# Editing a minibinder against endoribonuclease YbeY

The target is endoribonuclease YbeY from Alcaligenaceae.

Target sequence: MTMTNQSANHQPSFAAKQLSFNLQNASDSFVLQDDLSAEALEQVVLSTIQTVQSLYHSEFEQAEINLRIVDLEEARQLNHQYRHKDYATNVLTFEYGVDSAHTLSADIVICAAVVAQEALAQGKSLSHHFTHLLVHGTLHALGFDHLEETEAEEMEGLEIEILAGFTIKNPYL

Starting binder sequence: QAYFFSIPFSKPDTPEEQRLVDEYIEVRAEFRKAKRENAGLSREEKREIYAPFFQKQFSLEDQLFRLRQ

Backbone model:
Amino acid sequence: MTMTNQSANHQPSFAAKQLSFNLQNASDSFVLQDDLSAEALEQVVLSTIQTVQSLYHSEFEQAEINLRIVDLEEARQLNHQYRHKDYATNVLTFEYGVDSAHTLSADIVICAAVVAQEALAQGKSLSHHFTHLLVHGTLHALGFDHLEETEAEEMEGLEIEILAGFTIKNPYL
Amino acid sequence: QAYFFSIPFSKPDTPEEQRLVDEYIEVRAEFRKAKRENAGLSREEKREIYAPFFQKQFSLEDQLFRLRQ
């Protein structure tokens, strides 16, 4: 199933039933409530997918996105395993691509304590910063990146647009 | 010692930064090919088989981040 960049708005939007969002809160300190309820986090992921598919050719008809919210020790262990460094990082994305049934799958891991520390240091609410990192991780799951100039401009532009829909200011100012 | 990956893009300023960016681009191209070739595998199998790509990508991201501090 393919949608073109220039014609996307007359195609049916990616529907909630096409997303399998699986959330595991493995953090003792993170509370799923208000703007960071399980339902709110699912809407962030869904909105990210919908925005991308409204603008870009898509190879998938279904998405399976797992979010695991972890504490410092698990985040450090994962970062040691995959980066060979002994510190916790804010977000890791494991993208698996699109399968033969046209399902995109990925795992996103966010360290609650690191995100809270960063939000405080940057003068952002926890809700806004966590939401930004979830959008960022979901875009990585969809195959976007930001280490090459053209890709970075595209990915950051998507982040700004999606976050504006949640009344979150441009994080790149 | 927390580490932040959501930083704005910065153009490569040095030959070392450019080599890391070029290597990252090449790893991403190889990974795209691996994802197409292994599309039929389970999520668990993909996590295991793609581990070298995750390791290499995450390591290159960290190296670029540290050079740009």

All structures and outcomes here are model predictions, untested by experiment.

1. Judged against the starting design, R to Y at position 28 is predicted to confer greatly diminished binding. The arginine, in the binder's first helix, only grazes target G143 and D145. With tyrosine, the binder cannot be placed reliably on the target, so contacts do not explain the loss. R28 stays.

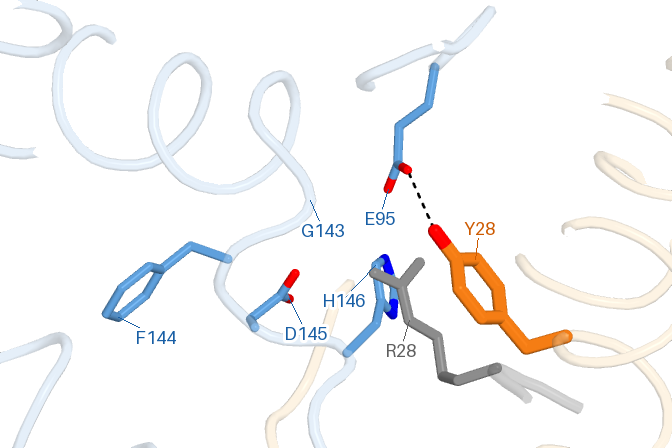
R to Y at position 28, with the old side chain gray, the new one orange, and target residues, including E95, G143 and D145, blue. Throughout, dashed lines are the polar contacts of just the one model drawn; the text counts only contacts that most of the models share.

2. The variant with F to W at position 54 is predicted to bind better. Both rings, in the binder's second helix, lie against target Y82, F94, E95 and Y96, but tryptophan also hydrogen-bonds to the E95 backbone. Its ring NH probably helps by adding a polar anchor without sacrificing packing, although contacts also shift elsewhere. This becomes the best design so far.

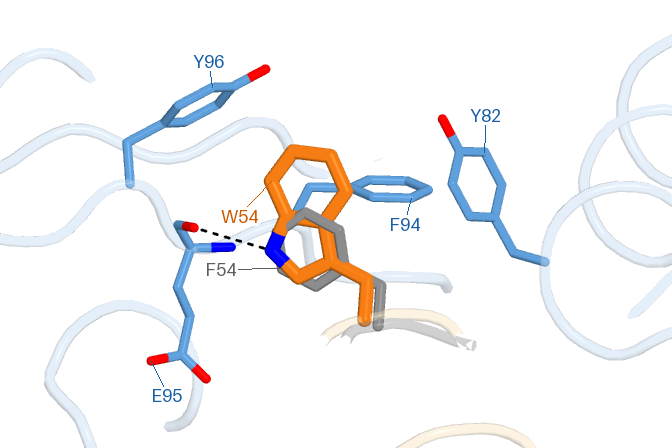
F to W at position 54, beside target Y82, F94, E95 and Y96.

3. Following R to V at position 43 and R to F at position 47, the binder is expected to bind less tightly than the best design so far. Both new side chains in the second helix touch target Y96. However, position 43 loses its salt bridges to target E64 and D107, and position 47 its hydrogen bond to Y96. Hydrophobic contact seems a poor substitute, though either edit could be responsible. Neither is kept.

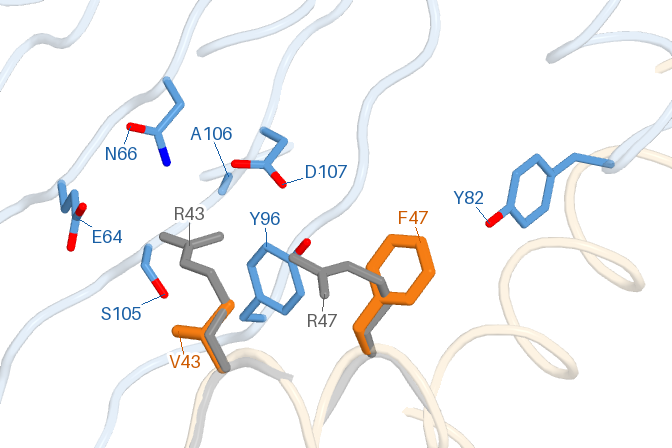
R to V at position 43 and R to F at position 47, near target E64, Y96 and D107.

4. Bearing A to R at position 39 and D to G at position 62, the binder is predicted to bind more strongly. In the loop between its helices, R39 keeps alanine's contacts with target D99 and S100, adding packing against V98 and a salt bridge to E59. In the second helix, G62 gives up contacts with target R83, K85 and Y87, while the binder's N-terminal loop gains contacts with target Y87 and V114. Either the new charge pair or this rearrangement could explain the gain. Both edits join W54 in the best design so far.

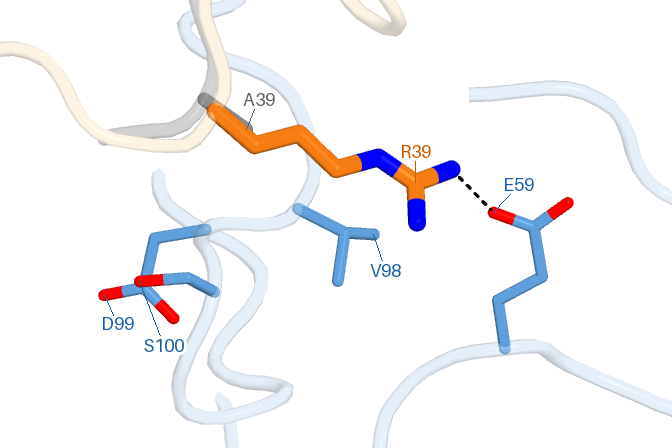
A to R at position 39, with target E59, V98, D99 and S100.

5. The modeled complex suggests that F to W at position 9 with F to P at position 31 greatly loosens binding. In the binder's N-terminal loop, W9 still covers target L147 to E149 and A152, trading a hydrogen bond to E156 for one to the L147 backbone. Binder position 31 loses contact with target E95, and binder Y24 with target D145. Proline may distort the first helix, but its effect is not isolated. Both edits are dropped.

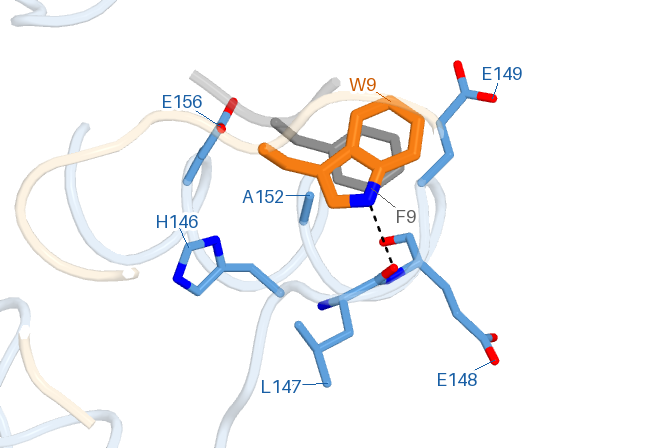
F to W at position 9, with target H146 to E149, A152 and E156.

6. The predicted consequence of F to E at position 4 is preserved binding. In the binder's N-terminal loop, phenylalanine rests against target R83, Y87 and T89. Glutamate still touches R83, forms a salt bridge with it and hydrogen-bonds to Y87. These polar contacts appear to offset the lost ring packing. With no clear gain, F4 stays.

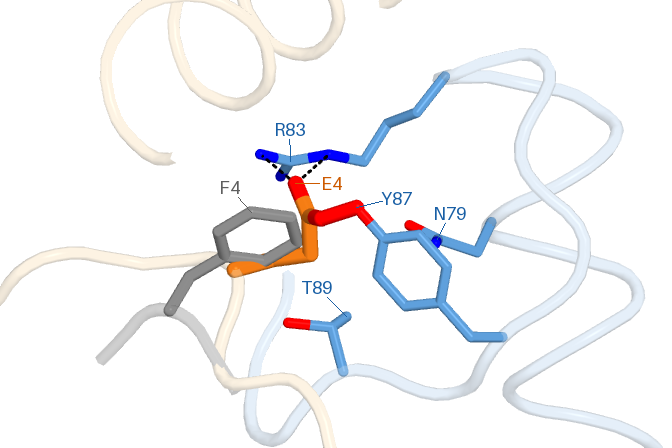
F to E at position 4, near target R83, Y87 and T89.

7. Judged against the best design so far, F to Y at position 9 confers essentially no change in predicted binding. Tyrosine meets the same target residues, L147, E148, E149 and A152, and keeps the backbone hydrogen bond to E156. Its hydroxyl seems tolerated but finds no new partner. F9 is retained.

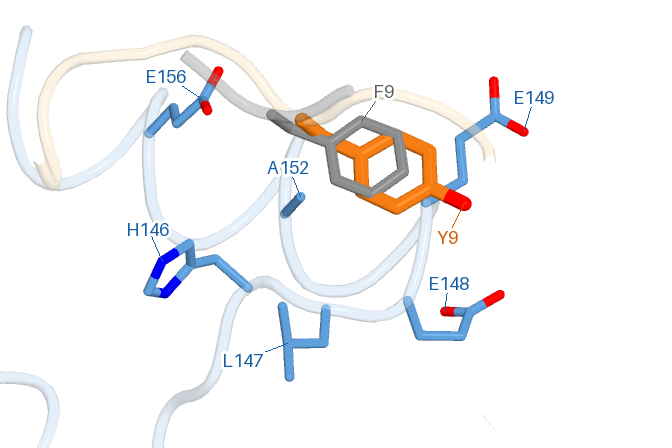
F to Y at position 9, beside target L147, E148, E149 and A152.

8. The variant with F to W at position 5 and R to G at position 28 is predicted to bind worse. Binder loop residue F5 nestles against target N90, L133 and H136, with a backbone hydrogen bond to N90; tryptophan keeps only the N90 packing. Binder R28 now forms salt bridges with target E95 and D145, which glycine removes. An oversized ring, lost charge pairs or a less stable first helix could each contribute. Neither edit is kept.

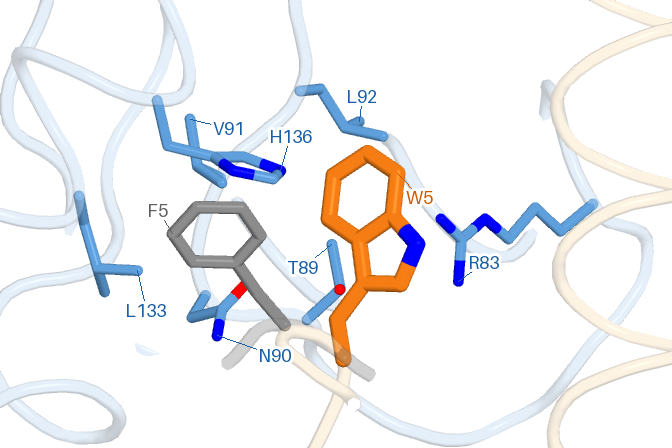
F to W at position 5, with target N90, L133 and H136.

9. Following Q to L at position 55, the binder is expected to bind about as tightly as the best design so far. This second-helix position still touches target Y82 but loses its hydrogen bond to the Q81 backbone. That bond may be worth little, or leucine's hydrophobic surface may compensate. Q55 stays.

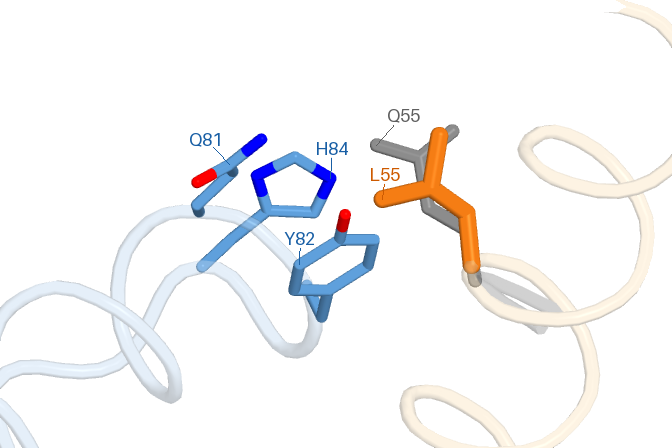
Q to L at position 55, near target Q81, Y82 and H84.

10. Bearing F to E at position 4 and R to K at position 32, the binder has roughly unchanged predicted affinity. Binder E4 again pairs with target R83, this time without a hydrogen bond to Y87. In the first helix, K32 loses arginine's contact with target T2. Since E4 alone is also neutral, that contact appears dispensable. Neither edit is carried forward.

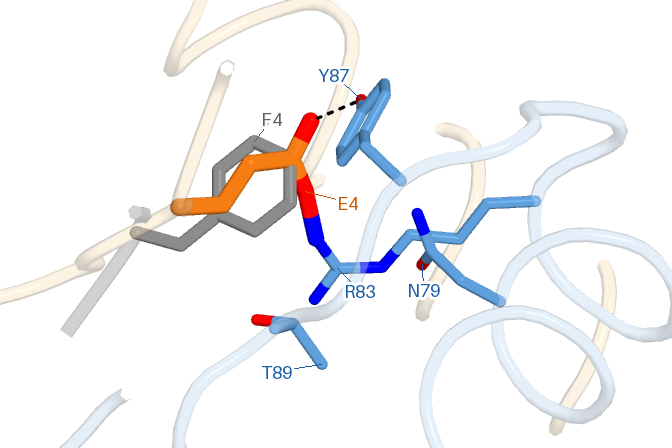
F to E at position 4, with target N79, R83, Y87 and T89.

11. The modeled complex suggests that R to E at position 43, versus the best design so far, sharply loosens binding. Glutamate still touches target Y96, but the salt bridge to target D107 disappears. A negative charge is probably repelled by this acidic strand surface. The decline in design 3, where valine replaces this arginine, also fits a preference for positive charge. R43 stays.

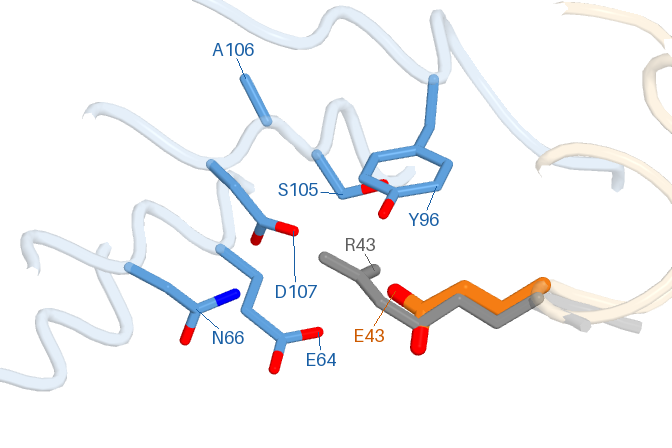
R to E at position 43, near target E64, Y96 and D107.

12. The predicted consequence of K to W at position 35 is weakened binding. Lysine, in the first helix, touches target G97 and forms a salt bridge with E95. Tryptophan spreads across target E95, Y96 and G97 but has no charge, and its broader packing apparently cannot replace the ion pair. K35 is retained.

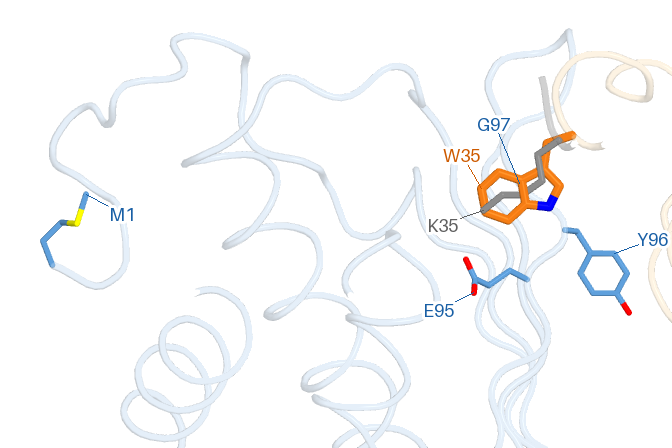
K to W at position 35, beside target E95, Y96 and G97.

13. Judged against the best design so far, F to Y at position 58 confers diminished predicted binding. This second-helix phenylalanine sits among target Y82, R83, L92 and F94. Tyrosine gains a hydrogen bond to the target T93 backbone but loses F94 contact, while binder F5 loses touch with target L133. Accommodating the hydroxyl may cost more in packing and desolvation than the bond returns. F58 stays.

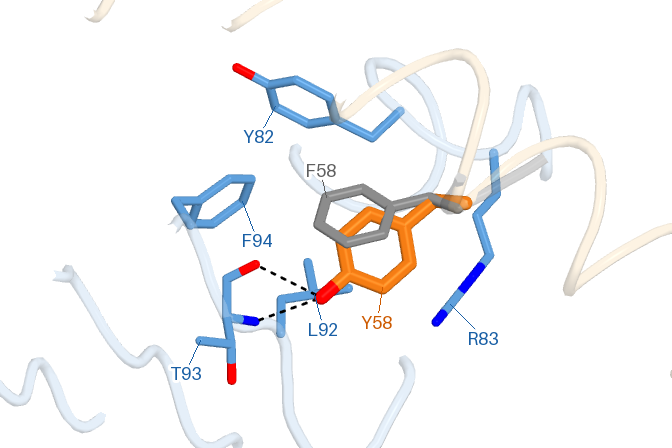
F to Y at position 58, with target Y82, R83, L92, T93 and F94.

14. The variant with W to Y at position 54 is predicted to bind worse. Tyrosine preserves the hydrogen bond to the target E95 backbone and contact with Y82 and F94, but no longer packs against E95 or Y96. Binder Y24 also loses its hold on target D145. Alongside design 2, this suggests that the site favors broad packing and a hydrogen bond together. W54 stays.

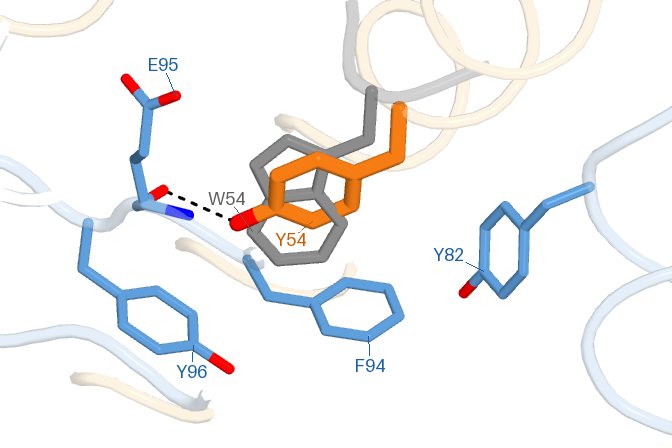
W to Y at position 54, beside target Y82, F94, E95 and Y96.

15. Following Y to N at position 3 and W to F at position 54, the binder is expected to bind less tightly. In its N-terminal loop, N3 exchanges tyrosine's packing against target V114 and Q117 for a backbone hydrogen bond to N90. Binder F54 loses the bond to the target E95 backbone. Design 2 suggests that this reversal contributes, leaving the effect of N3 uncertain. Neither edit is kept.

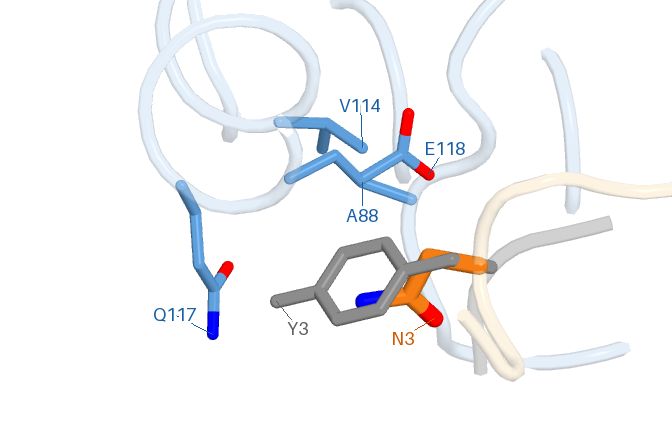
Y to N at position 3, near target A88, V114, Q117 and E118.

The best design overall is design 4, predicted to bind far better than the start, with a confidently modeled interface. It carries A to R at position 39, F to W at position 54 and D to G at position 62.

Final binder sequence: QAYFFSIPFSKPDTPEEQRLVDEYIEVRAEFRKAKRENRGLSREEKREIYAPFWQKQFSLEGQLFRLRQ

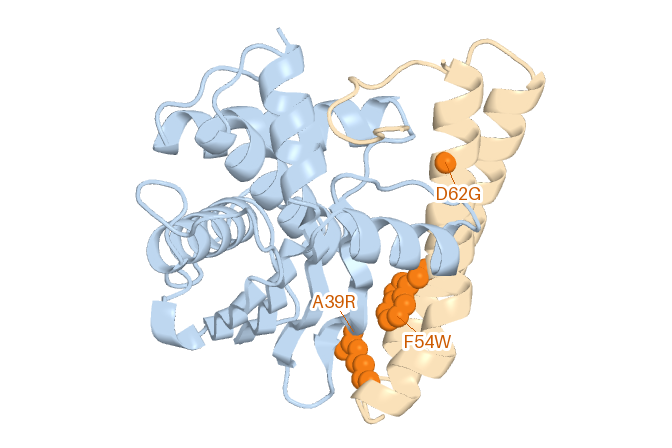
The final complex, with the target pale blue, the binder pale orange and side chains that differ from the start as orange spheres.

For this target, the predictions favor aromatic side chains against the surface around its Y82 and F94. Binder position 54 does best with tryptophan, which combines broad packing with a hydrogen bond, while position 58 prefers phenylalanine. Tyrosine lowers predicted binding at both.

They also favor positive charges facing the target's acidic residues, most clearly binder R43 opposite D107 and binder K35 opposite E95. Arginine is favored at binder position 28 too, and at 39 when accompanied by G62. In the binder's N-terminal loop, Y3 and F5 supply further packing, though neither is examined alone. There is more latitude at binder positions 4 (F or E), 9 (F or Y), 55 (Q or L) and probably 32 (R or K).

The predictions argue most strongly against glutamate at binder position 43, tyrosine at 28, and the combination of tryptophan at 9 with proline at 31.